Mutating a minibinder against a peptidoglycan-binding protein

A tryptophan sits on one of the target's helices, with a methionine, tyrosines and several acidic residues nearby. The target is a peptidoglycan-binding protein from Alphaproteobacteria, possibly just one domain of it, and the binder has 94 residues. All structures here, and all verdicts on whether binding rises, falls or holds, are computed rather than measured.

Target sequence: MAFTYSLISRADFLKAAERLGVSLAVIKAVAAVEGRGSGFINGTDLPKILFEGHHFSRLTGGVFDHKAPSISYPKWTTKNYRNETGEYARLKTAIELNHNVPDPALQSASWGMFQIMGFNHRDAGYSTVTEFVDWMSMGEDYHLEAFVSFIEAKKLGDELRSGKWADFALRYNGRDYAKNKYDTKLAQEFRKHSMIAQEEAGKGTFALERGDLAGLQAALNIAIDAGLATDGWIGPKTQTAIRKFQSSNGMPQTGEIDAALCAALDVDCSHYLNTVGA

Starting binder: MSLEIIEKALKYAETEEGYKKLKEALRKRLKIKDGRITKILTMDDMKKVLEKVFGIEIEKGKGYFPLSEEKKEKKKKLHKLFRKLADEIEEEEK

A model of the two together, with the target as the first chain:
Amino acid sequence: MAFTYSLISRADFLKAAERLGVSLAVIKAVAAVEGRGSGFINGTDLPKILFEGHHFSRLTGGVFDHKAPSISYPKWTTKNYRNETGEYARLKTAIELNHNVPDPALQSASWGMFQIMGFNHRDAGYSTVTEFVDWMSMGEDYHLEAFVSFIEAKKLGDELRSGKWADFALRYNGRDYAKNKYDTKLAQEFRKHSMIAQEEAGKGTFALERGDLAGLQAALNIAIDAGLATDGWIGPKTQTAIRKFQSSNGMPQTGEIDAALCAALDVDCSHYLNTVGA
Amino acid sequence: MSLEIIEKALKYAETEEGYKKLKEALRKRLKIKDGRITKILTMDDMKKVLEKVFGIEIEKGKGYFPLSEEKKEKKKKLHKLFRKLADEIEEEEK
């Protein structure tokens, strides 16, 4: 079973960091704190959403508040939130309620790993909300790109560059950021990822991301028709495919990912630490 | 953006003339300071480059899910093409 969406590689994270003028540790910290882990509902190809009925009410002039009070309501509340699949049911209901014109409903949901509101689609780099949603359905790497665009558009880069976590959290998460400890979580994750970066520099190696490992699996599929799921998880099937490739290319059949394997597959990887995705 | 437009762009880029025209249109949308691209390449930038090169207006997307596997694959190829063009532009500006 193959994934239908792309994952974030180390190169993707490095490009995001370079663009914002921050360290890799900063980007990794923000992703850990502001991200919802995976940008997709587990076991599906649907990006994570949260439908915000108060925004739907605002964007539709309140005309549905009486007819559909669980979907359209004037003030923020958590009362009507559902599980992940239930949130898509709420989104569908809102679209149908608005005569199958989806734009206000799509604008009223937050999307993907970084939960960017659909009405911020221009700040995320998209001229329409429909195009924004289309690309958020393509992969987590596009979630990261949208996030970086949003940070630049909102001029939040200075807070990240200077480590002003409370200021960033106030502007990004809102007035209740301290109740949810966004600022202290950001500081904590930054210290963690700074320590990881120091270890990597000292050892001359780095952790691969799930996107890099998925790329390795895809390269094995091309090279030996391995039939692997490109999910970024190195299991027994992937290890068997590595040994088969190594054998066919006169290499020791270790089943291990090393520089020689990556070079032979034309995949950009170094030694990796066994902390990827931990 | 329709699958037809994506396929047209990918095929156009296979020609030397098309590749050059796409690159030059993209160059006009990038911000470069001290030999570095300072603006993220967005999906909207790709759309606007294609609109300019083909002399068209690209309709807003309607199929927000599920997307076909073919359309997803072709969109990823288009994005990789524009990344390659951007990287080349950056190197040329050094």

Each round mutates the incumbent, meaning the best binder so far. At the outset that is the starting sequence, which the modelling cannot place reliably on the target.

Round 1. The K60→D, G63→S, K75→L variant is predicted to be the stronger binder and becomes the incumbent. A defined pose appears, with L75 in helix 4 lying against target W135 and M138. In a binder loop, S63 hydrogen-bonds to target D134, and D60 to target S127, though D60 is also near the like-charged target E131. The three mutations share the credit.

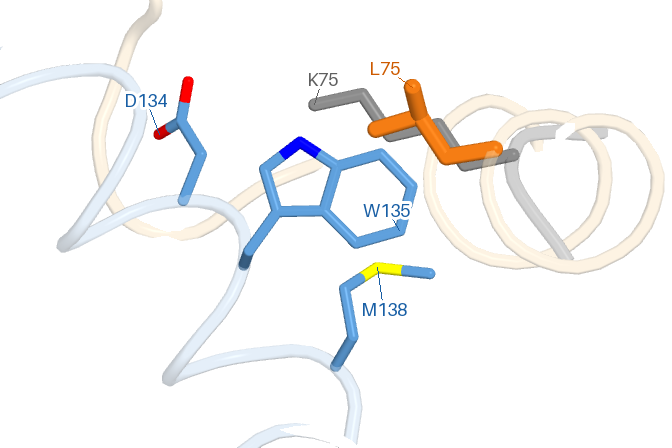
K75→L beside target D134, W135 and M138, with the old side chain gray, the new one orange and target residues blue. In every panel, a dashed line is a polar contact in that particular model; only those that persist from model to model count as bonds in the text.

Round 2. Put simply, M43→K, E69→D and K72→E make the binder stick far less tightly in the prediction, and no reliable pose remains. In the incumbent, M43 of helix 3 rests on target Y126 and W135. In helix 4, E69 touches target T4 and K72 forms a salt bridge with target D45. Reversing that charge could be costly, but so could the other mutations.

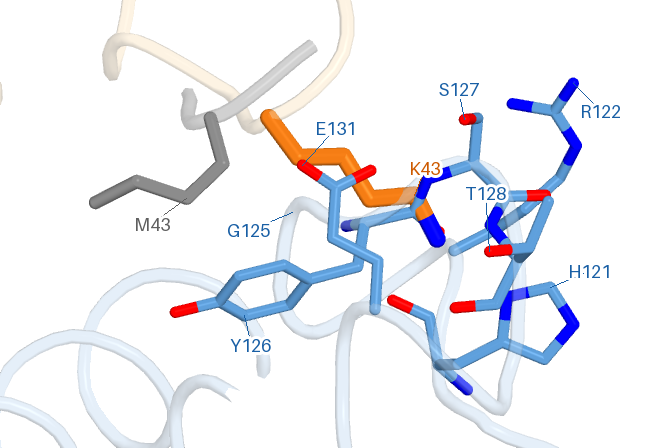
M43→K laid onto the earlier pose, near target G125, Y126 and E131.

Round 3. L75→E seems to diminish predicted affinity sharply. Leucine covers target W135 and M138, whereas the glutamate variant has no convincing pose. A carboxylate is probably a poor fit on a greasy patch so near target D134.

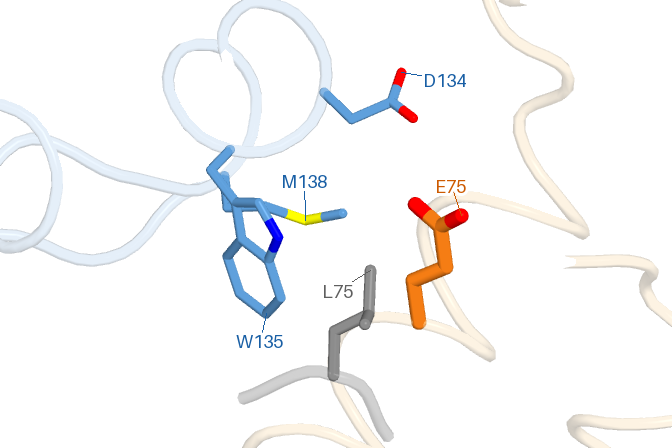
L75→E with target D134, W135 and M138.

Round 4. L67→A makes predicted binding weaker. This loop leucine leans on target D134, and with alanine the pose becomes uncertain. A lone methyl group presumably cannot fill the same space.

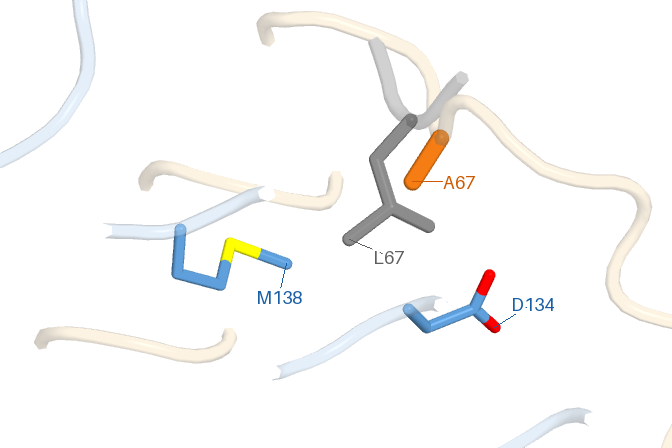
L67→A with target D134 and M138.

Round 5. If L75→K, K76→R and K77→E go ahead, the incumbent is expected to be roughly matched, so it stays. K75 still lies on target W135 and M138, suggesting that lysine's hydrocarbon stem can stand in for leucine. R76 trades contact with target Y142 for target F3 and hydrogen-bonds to the target M138 backbone. Binder position 77 has no steady contact either way, and S63 loses its hydrogen bond.

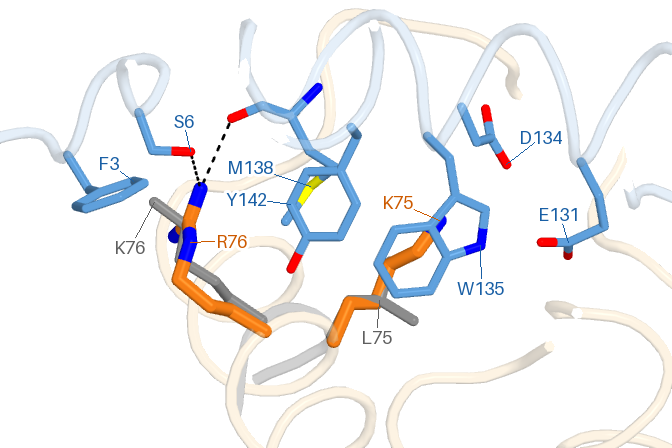
K76→R and L75→K near target F3, W135, M138 and Y142.

Round 6. The F65→H variant comes out as the weaker binder in the modelling. From its loop, F65 nestles among target P47, Y88, W111, V133 and S137, while histidine yields no dependable pose. This largely nonpolar pocket probably suits a phenyl ring better than a smaller, polar one.

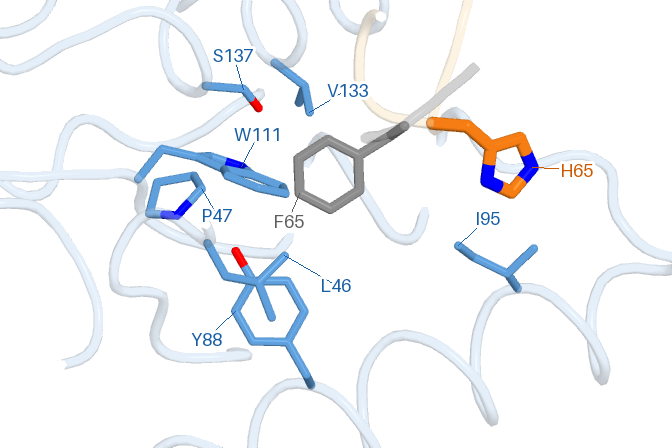
F65→H laid onto the earlier pose, among target P47, Y88, W111 and V133.

Round 7. M43→I is predicted to make the binder stick more tightly, and it is carried forward. Both side chains touch target Y126 and W135, and this position actually loses a backbone hydrogen bond to target G125. The stiffer, branched isoleucine may sit better against the rings, but the contacts alone don't explain the gain.

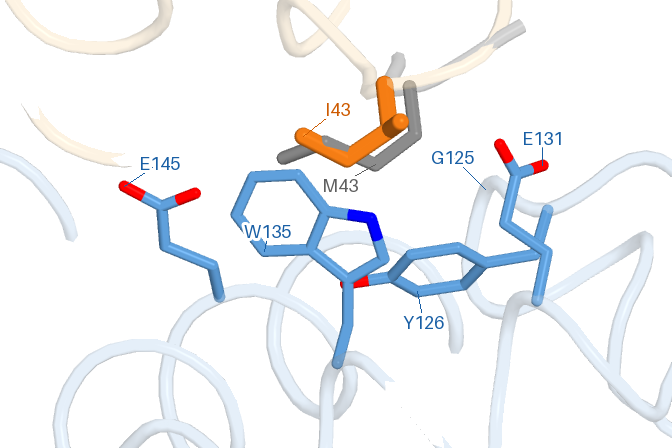
M43→I with target G125, Y126 and W135.

Round 8. I40→V, K47→A and S63→L seem to cut modelled affinity severely, leaving no trustworthy pose. The incumbent's loop residue I40 touches target R19 and V148, K47 in helix 3 bonds to target S127 and E131, and S63 bonds to target D134. Neither alanine nor leucine can supply those side-chain bonds, though no single culprit can be picked out.

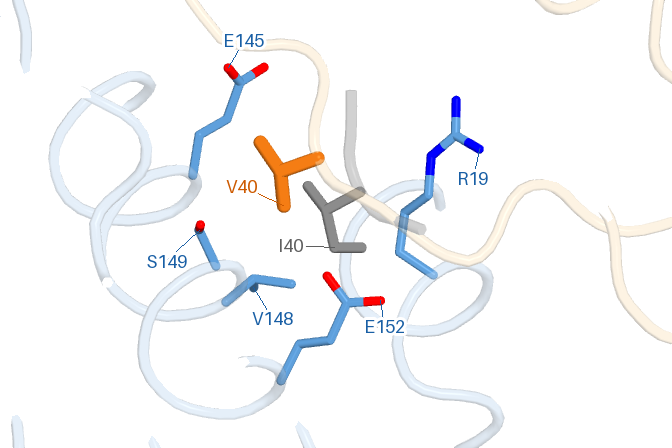
I40→V laid onto the earlier pose, near target R19, V148 and E152.

Round 9. L75→I, K76→S and R83→S make computed binding much weaker. I75 keeps its contacts with target W135 and M138, but S76 only grazes target M138 and Y142, where lysine lies against both. Further along helix 4, S83 loses arginine's salt bridges to target D12 and E145. The serines are the likelier problem, being short and uncharged.

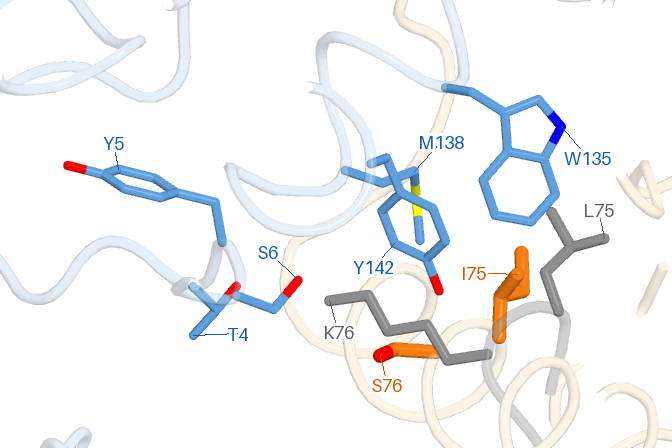
K76→S and L75→I near target T4, W135, M138 and Y142.

Round 10. With R36→H, the incumbent is predicted to be about matched, and it keeps its place. The loop arginine hydrogen-bonds to the backbone of target E18, while histidine makes no lasting contact. That bond appears dispensable.

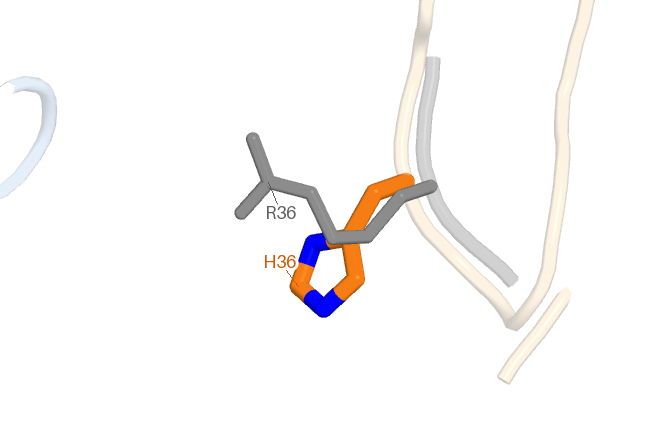
R36→H with the old binder laid onto the new pose and no target residue close enough to draw.

Round 11. The Y64→N variant is by far the weaker binder in the prediction. The loop tyrosine rests on target L106 and V133, and asparagine gives no reliable pose. Those nonpolar side chains probably need the broad cover of a ring.

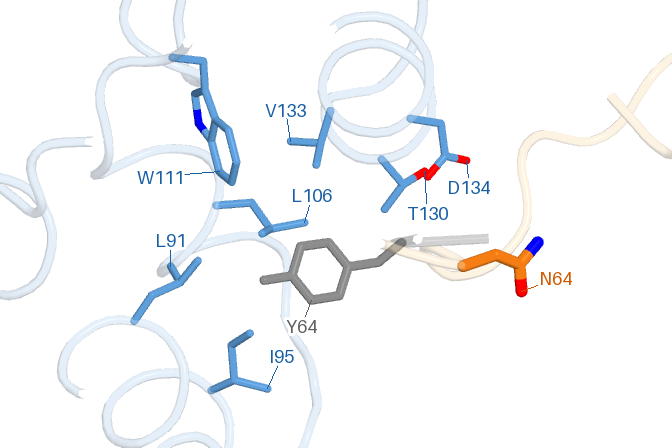
Y64→N near target L106, W111 and V133.

Round 12. Put simply, K39→Y, K47→A and K94→E loosen the binder's predicted grip. A47 gives up the hydrogen bond to target S127 and the salt bridge to target E131. Binder loop positions 39 and 94 have little or no contact before or after, so losing K47 is the likeliest cause, though it is not tested alone.

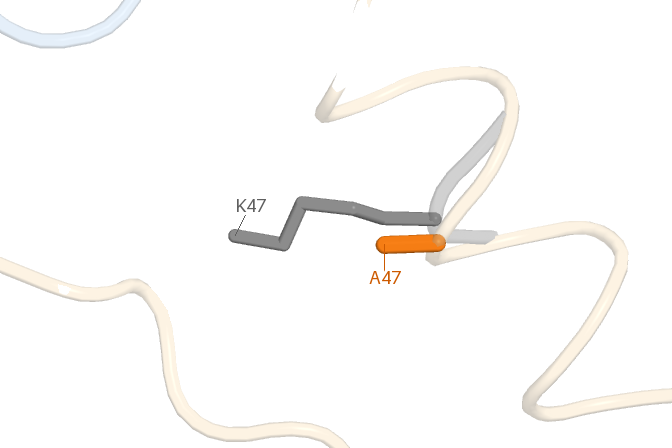
K47→A with the old binder laid onto the new pose and no target residue close enough to draw.

Round 13. I37→F, I43→K and D87→E seem to reduce computed affinity greatly. K43 still lies on target Y126 and W135 and even gains a salt bridge to target E145. However, E87 in helix 4 loses aspartate's salt bridge to target K15, K47 loses its own to target E131, and loop residue F37 finds no steady partner. A new ion pair evidently does not guarantee a better interface.

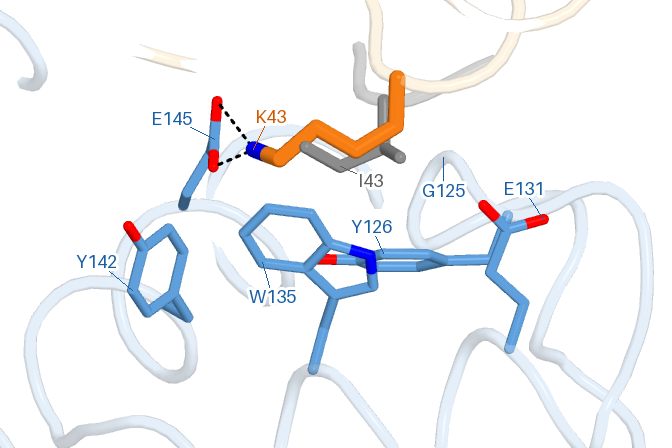
I43→K near target Y126, W135, Y142 and E145.

Round 14. H79→G makes predicted binding far weaker, with no convincing pose left. H79 sits against target W135 and Y142 and hydrogen-bonds to target E145. Glycine offers none of this and may also destabilize helix 4.

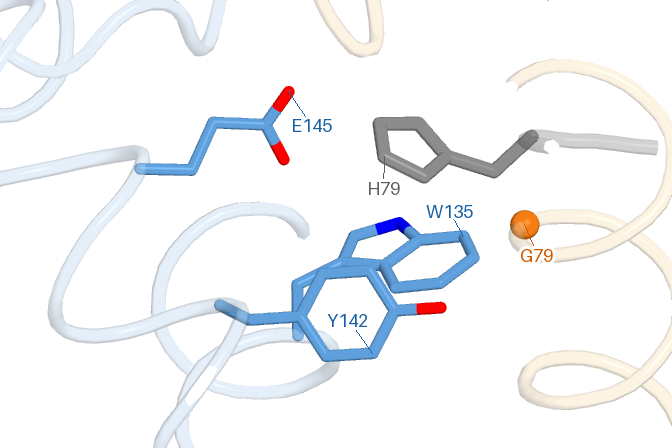
H79→G with target W135, Y142 and E145.

Round 15. If I32→G goes ahead, the incumbent is expected to be outperformed, so the variant takes over. Neither residue at this loop position makes steady contact with the target, and binder I40 loses touch with target V148. Glycine might let the loop relax, but the contacts offer no explanation.

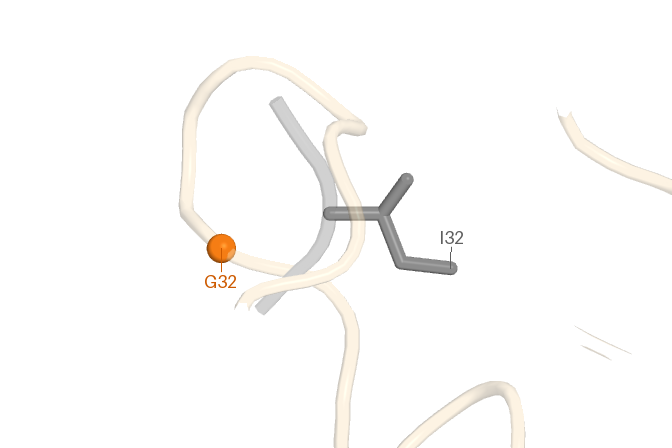
I32→G with the old binder laid onto the new pose and no target residue close enough to draw.

Round 16. The L3→E, K47→I, I58→L variant is modelled as the weaker binder. I47 merely brushes target E131, losing lysine's bonds to it and to target S127. Loop residue L58 also just grazes target E131, and position 3 in helix 1 stays out of contact. Binder Y64 and F65 lose their backbone bonds to target D134 as well. The result again points to K47 without isolating it.

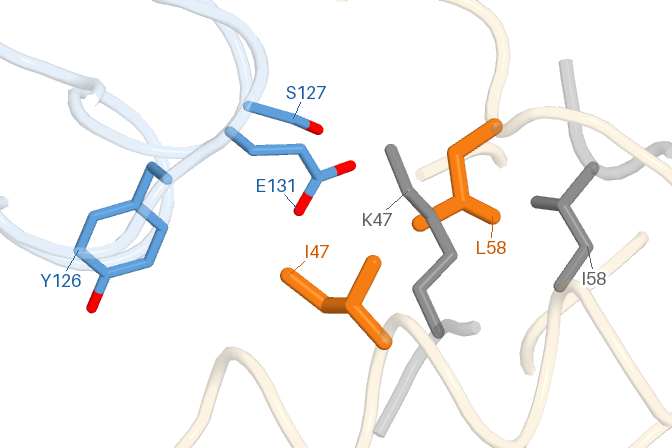
K47→I and I58→L with target Y126, S127 and E131.

Round 17. I43→L, S63→T and F65→L are predicted to make the binder stick much less tightly, and the pose becomes uncertain. The swaps look conservative, but they disturb I43 on target Y126 and W135, S63 at target D134, and F65 on target P47 and W111 all at once. Shape probably matters here as well as chemical class.

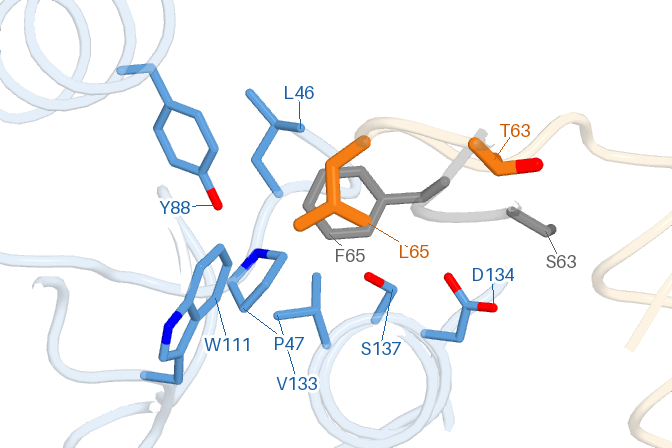
F65→L and S63→T near target P47, W111, V133 and D134.

The best design overall is the round 15 variant, carrying I32→G, M43→I, K60→D, G63→S and K75→L. It is predicted to bind far better than the start, with a confidently modelled interface.

Final binder: MSLEIIEKALKYAETEEGYKKLKEALRKRLKGKDGRITKILTIDDMKKVLEKVFGIEIEDGKSYFPLSEEKKEKLKKLHKLFRKLADEIEEEEK

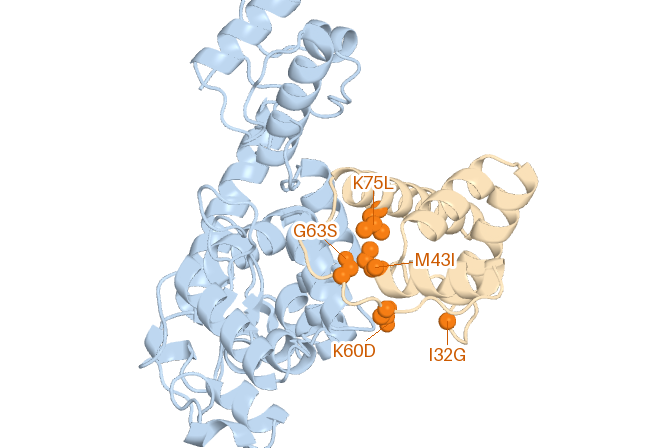
The final complex, with the target pale blue, the binder pale orange and side chains that differ from the start as orange spheres.

So what does this target want? The predictions favor covering its W135, Y126, M138 and Y142 with binder I43, L75, K76 and H79. Position 75 takes leucine, or lysine in the company of other mutations, but glutamate should be avoided. Position 76 appears to need a long side chain such as lysine or arginine.

In the binder loop, the predictions favor aromatic Y64 on target V133, F65 against target P47 and W111, and a full-sized leucine at 67. Smaller or more polar replacements fare worse at each. S63 and the backbone of binder residues 64 and 65 supply hydrogen bonds to target D134.

Around that core, they favor complementary charges: binder K47 for target E131, R83 for target D12 and D87 for target K15. That evidence is softer, since those positions only change alongside others. The clearest things to avoid are trimming side chains that cover the target's nonpolar patches and putting an acid against its W135 and M138.